# Designing a nanobody against the tape measure chaperone

Target, the tape measure chaperone: MAKFKIRIGGELPSFKLPVTFTCPDGKDATINMTVKHHSTDEMKEFYESEEKAPKGNVDFIRFMAEGWDLDEEFTDENISWLCSHYPSFVMALPQTYMAALAGHRAKV

Starting nanobody binder, numbered sequentially along the chain: QVQLVESGGGLVQPGGSLRLSCAASRSLSSFFERGWYRQAPGKERESVASHFGRHGPYYADSVKGRFTISRDNAKNTVYLQMNSLKPEDTAVYYCTTVDLSELRESWGQGTQVTVSS

Computed backbone of the complex, before any changes:
């Protein structure tokens, strides 16, 4: 098996992230997202700059993600539909994402 | 480490309003998430409302249209305006933040909201 290897200055690969959220009917659903590996500087730009902040839900989702395991394509129209019908997903994604980047790893 | 202190909870009749405040011990401008969670007796803690950086606000379906989250960065304070309160809103409400510079989630001790008919 290949060992994991960090390369300083290299491209940061996207990674898979299961996002679980509560639907309006009270049932849980999970979407397996493909998310970007943002640096801390990129995250700071997200919340410190008025000019660079996402302008709406689609921009917000695309800041964190570049794909999903749904049958439908990852397009602006489909992202907008998901956000409007499942607002709990729009809240769960950034919470799950931040935990993955910063805090979900327990010390070994 | 930031300290968070919630206030503004209490007893209110159905249909009433409350405004919760969450005062932070230092600036929240560097925090990724600023939000509110709640936990009713015998239930799991649930997310109620959050801002993520400058993006938001977002609300749980159960409170959308009735609750409004806001902030005053000069006062290091996050607010939750709760209107049209229902008995189902009875819970301990917690203020939360996620600090990217320390990679740490912080929680207040909570404030009780009771909506009784």
């Amino acid at each position: 098996m290949a060992k994991f290897k960090i390369r300083i200055g290299g491209e940061l690969p996207s990674f898979k992230l299961p996002v679980t959220f509560t639907c309006p009917d009270g049932k849980d659903a999970t979407i397996n997202m493909t998310v970007k590996h943002h640096s801390t500087d990129e995250m700071k730009e997200f919340y410190e700059s008025e000019e660079k902040a996402p302008k709406g839900n689609v921009d917000f989702i695309r800041f964190m993600a570049e794909g999903w395991d749904l049958d439908e394509e990852f397009t602006d129209e489909n992202i907008s539909w998901l956000c409007s019908h499942y607002p709990s997903f729009v809240m769960a994604l950034p919470q799950t994402y931040m935990a993955a980047l910063a805090g979900h790893r327990a010390k070994v | 480490q930031v300290q968070l202190v919630e206030s503004g909870g209490g007893l209110v009749q159905p249909g009433g309003s409350l405004r919760l405040s969450c005062a932070a011990s230092r600036s929240l401008s560097s925090f990724f998430e600023r939000g509110w969670y709640r936990q009713a007796p015998g239930k799991e803690r649930e997310s109620v409302a959050s801002h993520f950086g400058r993006h938001g606000p977002y609300y749980a379906d159960s409170v959308k249209g009735r609750f409004t989250i806001s902030r005053d960065n000069a006062k290091n304070t996050v607010y939750l305006q709760m209107n049209s309160l229902k008995p189902e809103d009875t819970a301990v409400y917690y203020c939360t933040t996620v600090d990217l510079s320390e990679l740490r989630e912080s929680w207040g001790q909570g404030t009780q909201v009771t909506v009784s008919s």

All structures and binding effects here are predicted by computation, and none is measured in an experiment.

## CDR2 and the target's hydrophobic surface

What does the binder edit G53F do in CDR2?

Prediction: It is predicted to be neutral, and the starting design remains the baseline. Glycine only grazes target Y47, whereas phenylalanine lies against target F46 and Y47. Aromatic neighbors generally suit another ring, but here the added contact brings no evident gain.

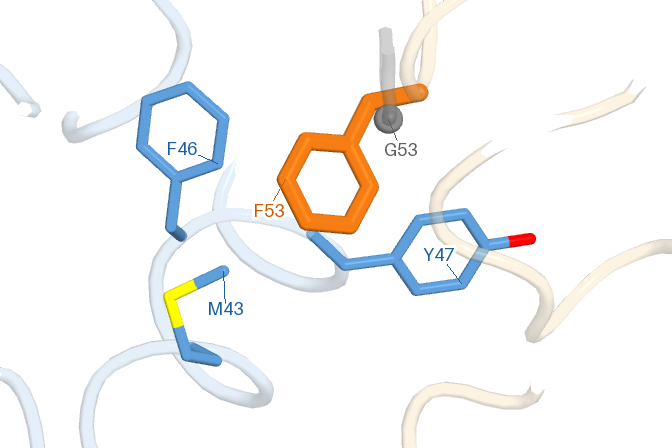
G53F near target M43, F46 and Y47, with the old side chain gray, the new one orange and target residues blue. In every panel, a dashed line is a polar contact in that particular model; the discussion ignores those that don't recur across predictions.

How does the binder fare with Y58F + L103V?

Prediction: The pair is predicted to be harmless but no improvement, so it is not kept. Without its hydroxyl, binder position 58 loses a hydrogen bond to target N57 but still meets target F60, V90 and M91. In CDR3, the shorter V103 keeps target A102 and gives up M98. Neither lost contact appears essential in this design.

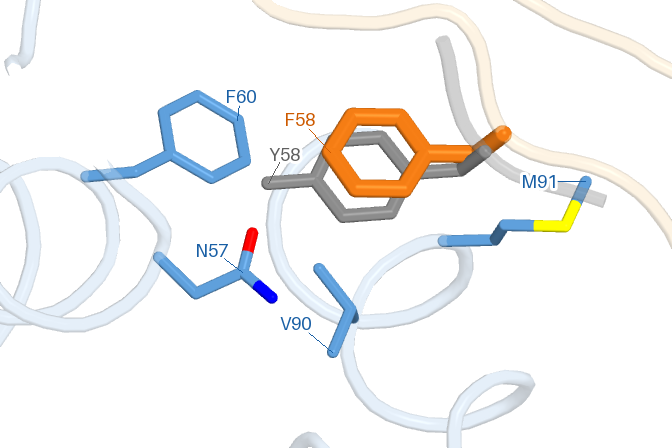
Y58F beside target N57, F60, V90 and M91.

What happens with F52K + Y58R, both in CDR2?

Prediction: This variant scores below the baseline. Binder F52 normally rests against target F60, M91, P94 and Q95, with binder Y58 covering an overlapping patch. The variant cannot be placed reliably on the target, so its contacts are unknown. Two positive charges are plausibly a poor substitute for rings on this largely nonpolar surface.

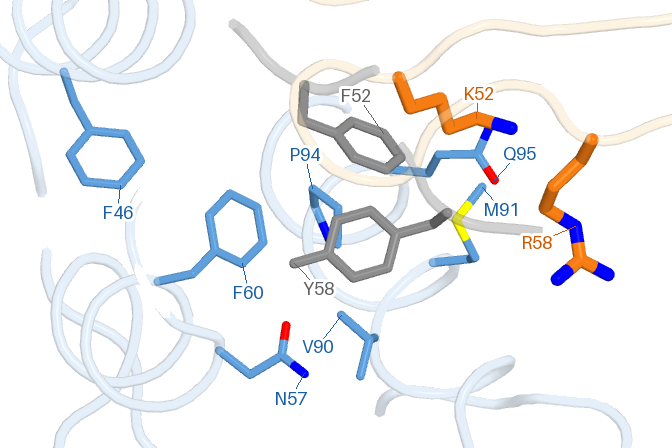
F52K + Y58R with target residues including N57, F60, M91 and P94.

What is the effect of F52L + L100K?

Prediction: Predicted affinity falls. The edits remove the ring at binder position 52 and put a charge in CDR3, where leucine meets target M43, Y47 and M98. No dependable model of the complex emerges. Either edit could cost hydrophobic contact, and this variant cannot separate them.

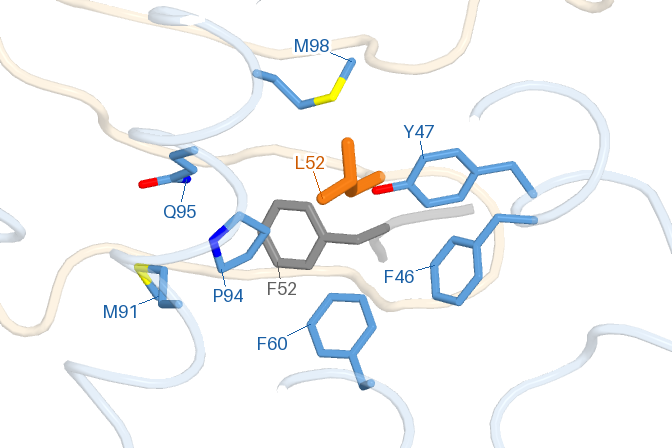
F52L among target residues including F60, M91, P94 and Q95.

How does G53L + L100A compare with the baseline?

Prediction: The combination is predicted to be harmful. Leucine adds bulk where binder G53 brushes target Y47, while alanine has less reach than binder L100 toward target M43, Y47 and M98. Since position 53 tolerates phenylalanine, the alanine is a reasonable suspect, but the new contacts are too uncertain to confirm this.

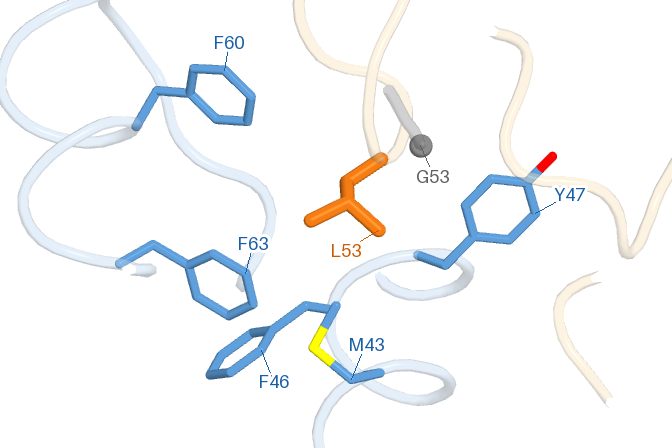
G53L with target M43, F46, Y47, F60 and F63.

## The binding loops around target K44, Y47 and N57

What follows from Y58V + S101D?

Prediction: Predicted affinity rises, and this variant becomes the baseline. Binder V58 retains target V90 and M91 but gives up the tyrosine's contacts with N57 and F60, while binder H55 gains contact with target N57. Binder S101 has no steady partner, whereas D101 forms a salt bridge with target K44. Both the charge pairing and the adjustment in CDR2 could contribute, as neither edit is tested alone.

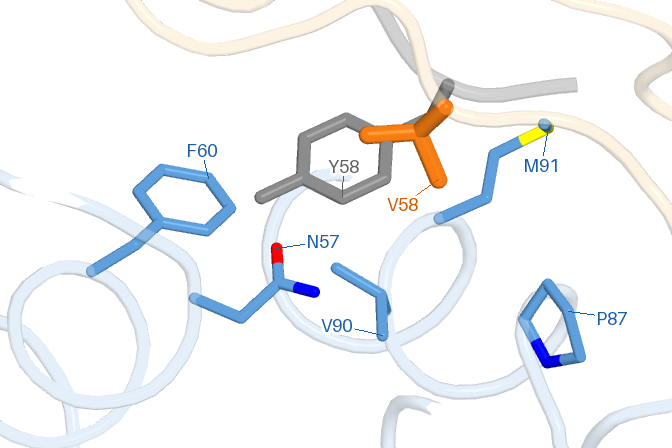
Y58V near target N57, F60, P87, V90 and M91.

On this baseline, what does G53Y + Y59M do?

Prediction: It is predicted to be deleterious. Binder Y53 reaches target M43 and Y47, going beyond glycine's glancing contact, and binder position 59 only skims target P87 and M91 before and after. Elsewhere, binder R54 loses a hydrogen bond to the backbone of target E48, and binder L100 loses contact with target K44. These losses may outweigh what the new ring adds.

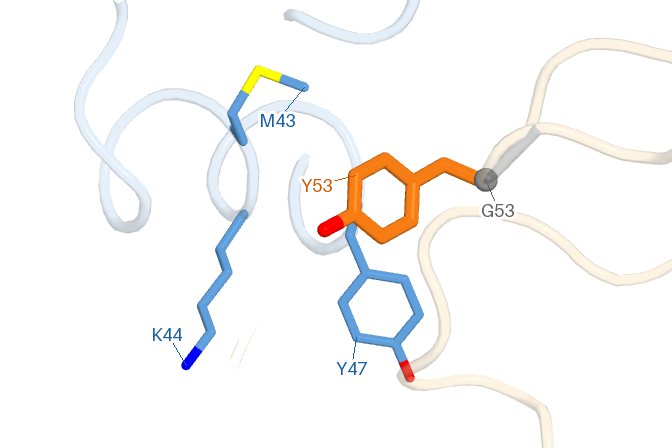
G53Y beside target M43, K44 and Y47.

How does the binder respond to F32R + L100Q?

Prediction: The variant scores far below the baseline. In CDR1, binder F32 sits against target M43, Y47, P94 and M98, while binder L100 meets target M43, K44 and M98. The replacements cannot be positioned with confidence. Making both side chains strongly polar probably undermines their shared cover of the target's methionines.

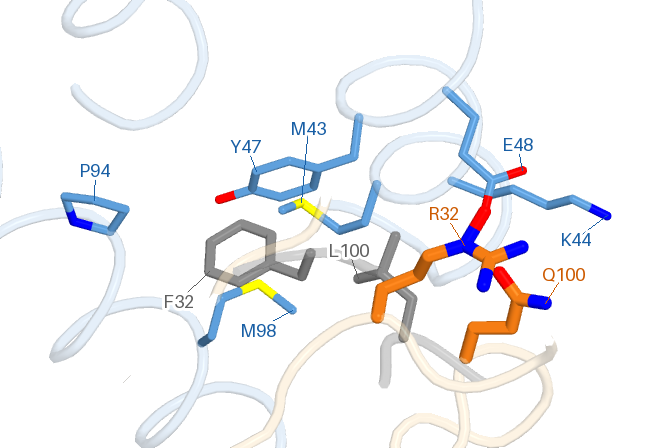
F32R + L100Q with target residues including M43, K44, Y47 and M98.

What about F32V + F52W?

Prediction: Predicted affinity falls. Both binder positions stay hydrophobic, but the side chain facing target M43 and Y47 shrinks, and the one facing target F60 and M91 grows. The resulting arrangement is uncertain. Shape seems to matter as well as hydrophobicity at one or both sites.

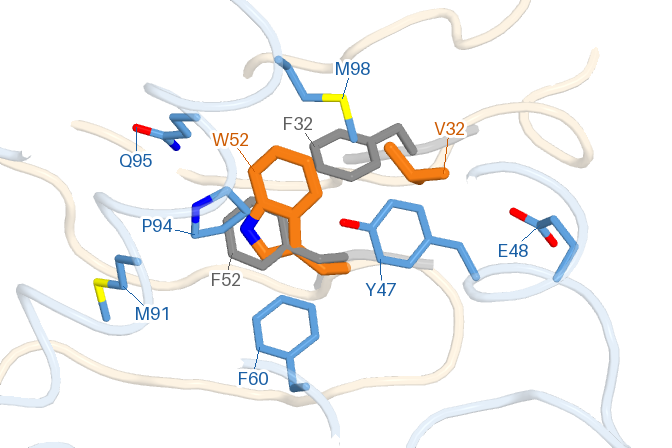
F32V + F52W with target residues including Y47, F60, M91 and M98.

Where does F52V + D101Q leave the design?

Prediction: The pair is predicted to be very harmful. Valine is much smaller than the binder ring spanning target F60, M91, P94 and Q95, and glutamine lacks the charge for a salt bridge with target K44. Either loss could matter, and there is no trustworthy structure to distinguish them.

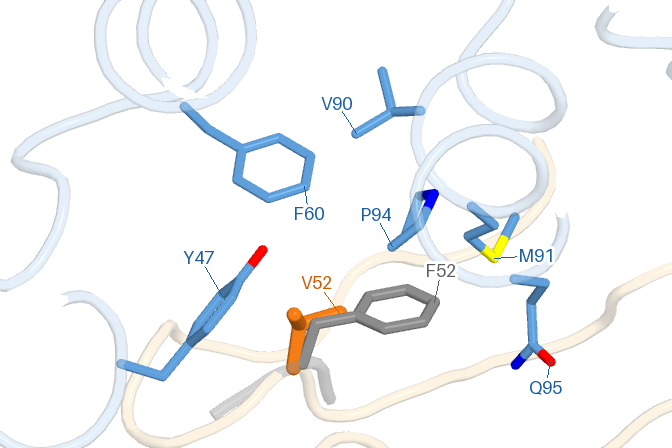
F52V near target Y47, F60, V90, M91, P94 and Q95.

What changes with F32V + R54K?

Prediction: This variant scores below the baseline. Binder V32 keeps target Y47 and M98 but loses M43 and P94. Binder K54 forms a salt bridge with target E50, yet lacks arginine's hydrogen bonds to the backbone of target Y47 and E48. The new charge pair apparently does not make up for the combined losses.

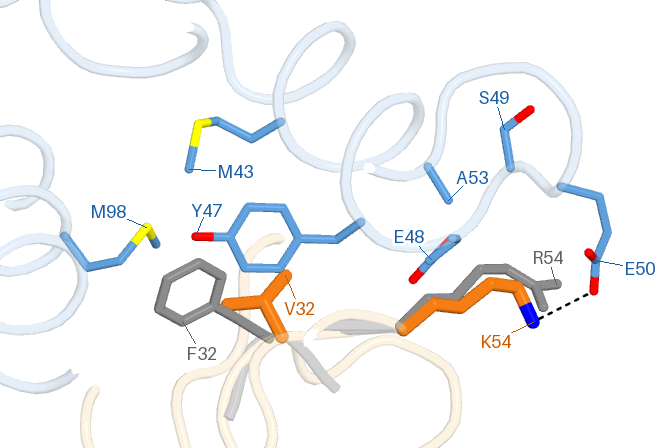
F32V + R54K with target residues including M43, Y47, E48 and E50.

What does H55R + L100Y do?

Prediction: Predicted affinity falls sharply. Binder H55 nestles against target P54, G56, N57 and F60 and hydrogen bonds to N57, while binder L100 meets target M43, K44 and M98. Both replacements are larger, but with no reliable placement, this variant alone cannot show which is responsible.

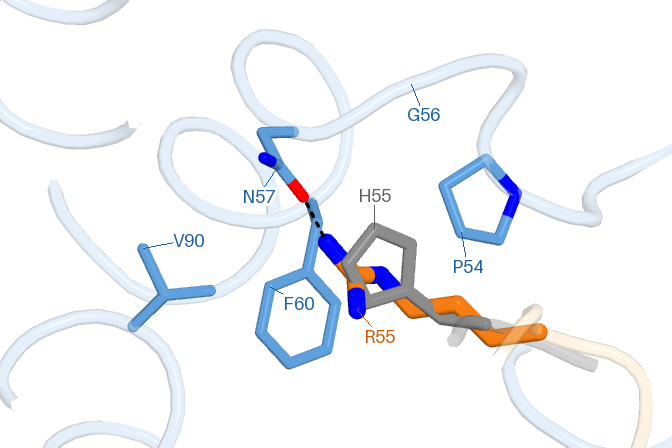
H55R beside target P54, G56, N57, F60 and V90.

How does S50E + L100D fare?

Prediction: It is predicted to be strongly deleterious. Binder S50 lies at the fringe of target M91 and Q95, and binder L100 contacts target M43 and M98 as well as K44. The new contacts are unresolved. Burying carboxylates beside methionines is likely to be costly, even with a lysine nearby.

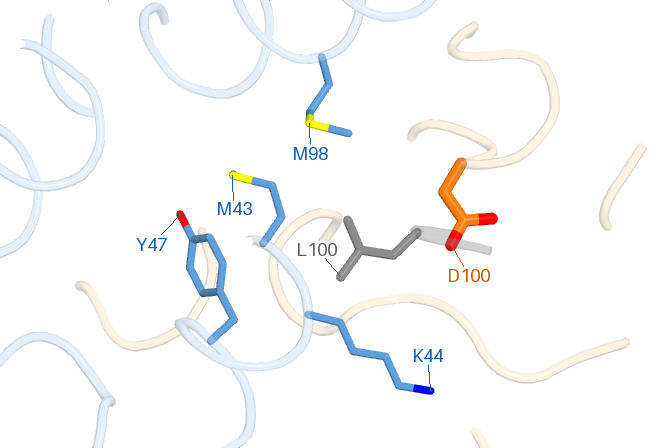
L100D near target M43, K44, Y47 and M98.

What happens with H55K alone?

Prediction: The variant scores far below the baseline. Its binding geometry is unclear, but the single edit ties the loss to binder position 55. A flexible, charged chain probably cannot reproduce histidine's compact fit and hydrogen bond at target N57. The same reasoning could apply to H55R.

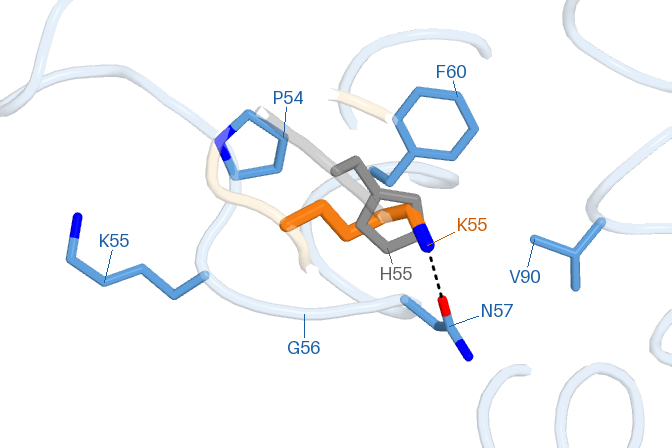
H55K with target P54, K55, G56, N57, F60 and V90.

And what happens with L100Y alone?

Prediction: Predicted affinity rises greatly, and L100Y joins Y58V + S101D in the baseline. Tyrosine keeps target M43 and K44, trades M98 for E48, and hydrogen bonds to that glutamate. Binder L103 gains target L101, although binder D101 loses its salt bridge with target K44.

A ring tipped with a hydroxyl seems well suited to this border between nonpolar and charged surface. The result also points to H55R as the damaging edit in H55R + L100Y.

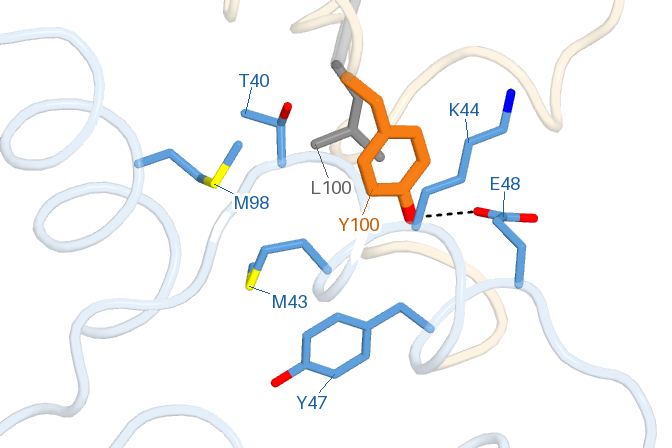
L100Y among target T40, M43, K44, Y47, E48 and M98.

## The hydrophobic center and the rim at target E48

What does F52L do by itself?

Prediction: It is predicted to be highly deleterious. Binder F52 still spans target F60, M91, P94 and Q95 in the baseline, and the leucine variant has no well-defined position on the target. Because leucine is also hydrophobic, the size and flat shape of phenylalanine probably matter, consistent with the losses in every paired edit involving this position.

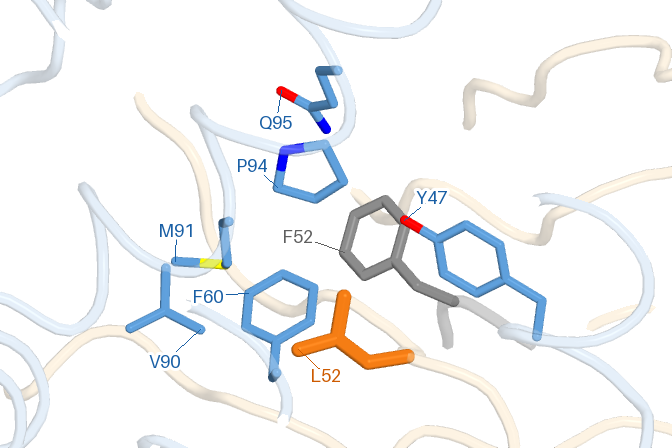
F52L beside target Y47, F60, V90, M91, P94 and Q95.

How does R54F + L103V compare with the baseline?

Prediction: It scores far below. Binder F54 preserves the hydrogen bond between its own backbone and that of target Y47, but loses arginine's salt bridge to target E50 and hydrogen bond to the E48 backbone. Binder V103 keeps target M98 and A102 while losing T40 and L101. The lost polar bonds are a plausible cause, but L103V, though tolerated earlier, now removes different contacts and may share the blame.

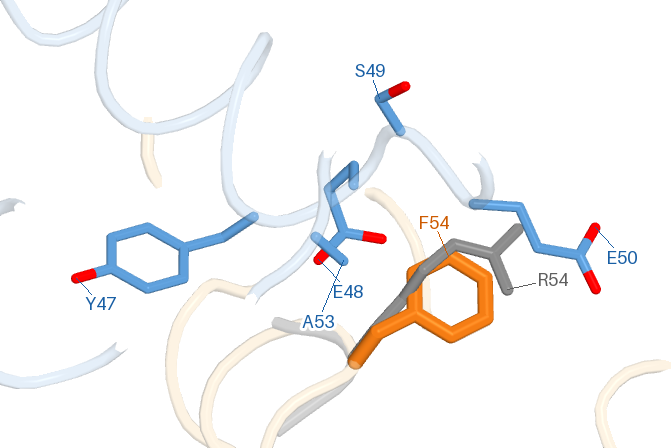
R54F near target Y47, E48, S49, E50 and A53.

What is the effect of G53Q?

Prediction: Predicted affinity falls steeply. Binder G53 makes only faint contact with target Y47 and E48, and glutamine cannot be modelled there reliably, so the contacts do not explain the loss. Bulk alone is an incomplete answer, since G53F is neutral in the starting design. Polarity or the changed surroundings in this baseline may matter.

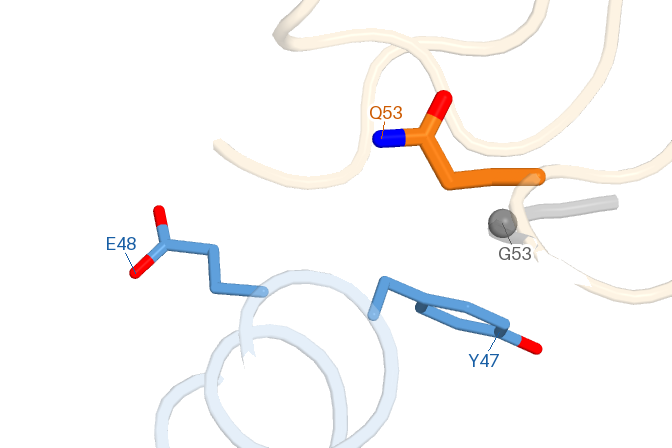
G53Q beside target Y47 and E48.

What follows from S29R + E105K?

Prediction: The pair is predicted to be beneficial and is carried forward. Binder position 29 only brushes target K44 and E48 as either serine or arginine, and binder position 105 has no steady target partner in either form. Direct contacts do not explain the gain. A more positive binder might favor the target's acidic E48 and E50 from a distance, but neither edit can be credited separately.

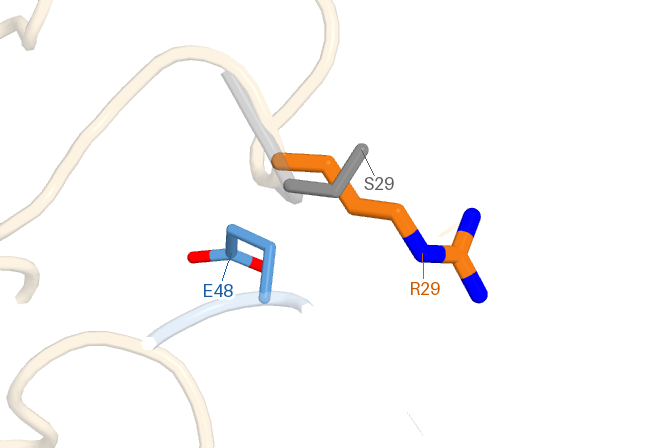
S29R near target E48.

## What the target wants from a binder

The best design carries S29R + Y58V + L100Y + S101D + E105K. Its predicted affinity is far above that of the starting design, and its interface is modelled with confidence.

Final nanobody: QVQLVESGGGLVQPGGSLRLSCAASRSLRSFFERGWYRQAPGKERESVASHFGRHGPVYADSVKGRFTISRDNAKNTVYLQMNSLKPEDTAVYYCTTVDYDELRKSWGQGTQVTVSS

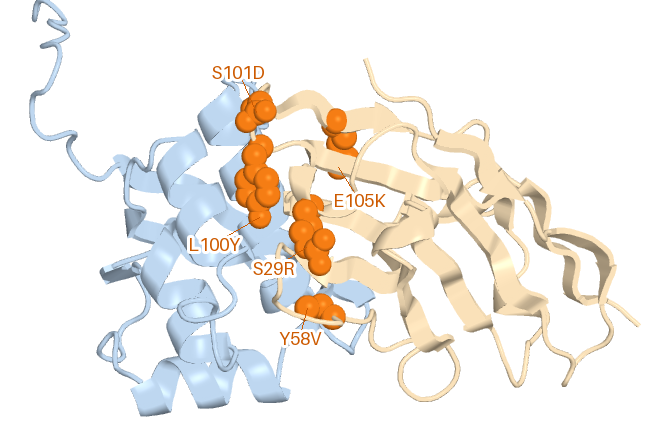
The final complex, with the target pale blue, the binder pale orange and side chains that differ from the start as orange spheres.

The predictions favor an aromatic center, with binder F52 against target F60, M91, P94 and Q95, and binder F32 against target M43, Y47, P94 and M98. The case for F52 is firmer, because F32 is only changed alongside other edits. Binder V58, V98 and L103 extend this nonpolar surface, and position 58 does not need a ring.

Around the center, they favor side chains that combine close contact with polar bonds: binder Y100 at target E48, binder H55 at target N57, and binder R54 at target E50 and the nearby backbone. In the final model, binder E33, Y37 and S47 also hydrogen bond to target Q95, and binder R34 forms a salt bridge with target E48, although no variant tests these positions.

The predictions argue against replacing binder F52, putting a long basic side chain at position 55, or placing glutamine at 53, where no variant improves on glycine. Variants with alanine, lysine, glutamine or aspartate at binder position 100 also score lower, though each carries a second edit. Such pairs need cautious reading, since one harmful edit can hide a helpful partner, as H55R hides L100Y.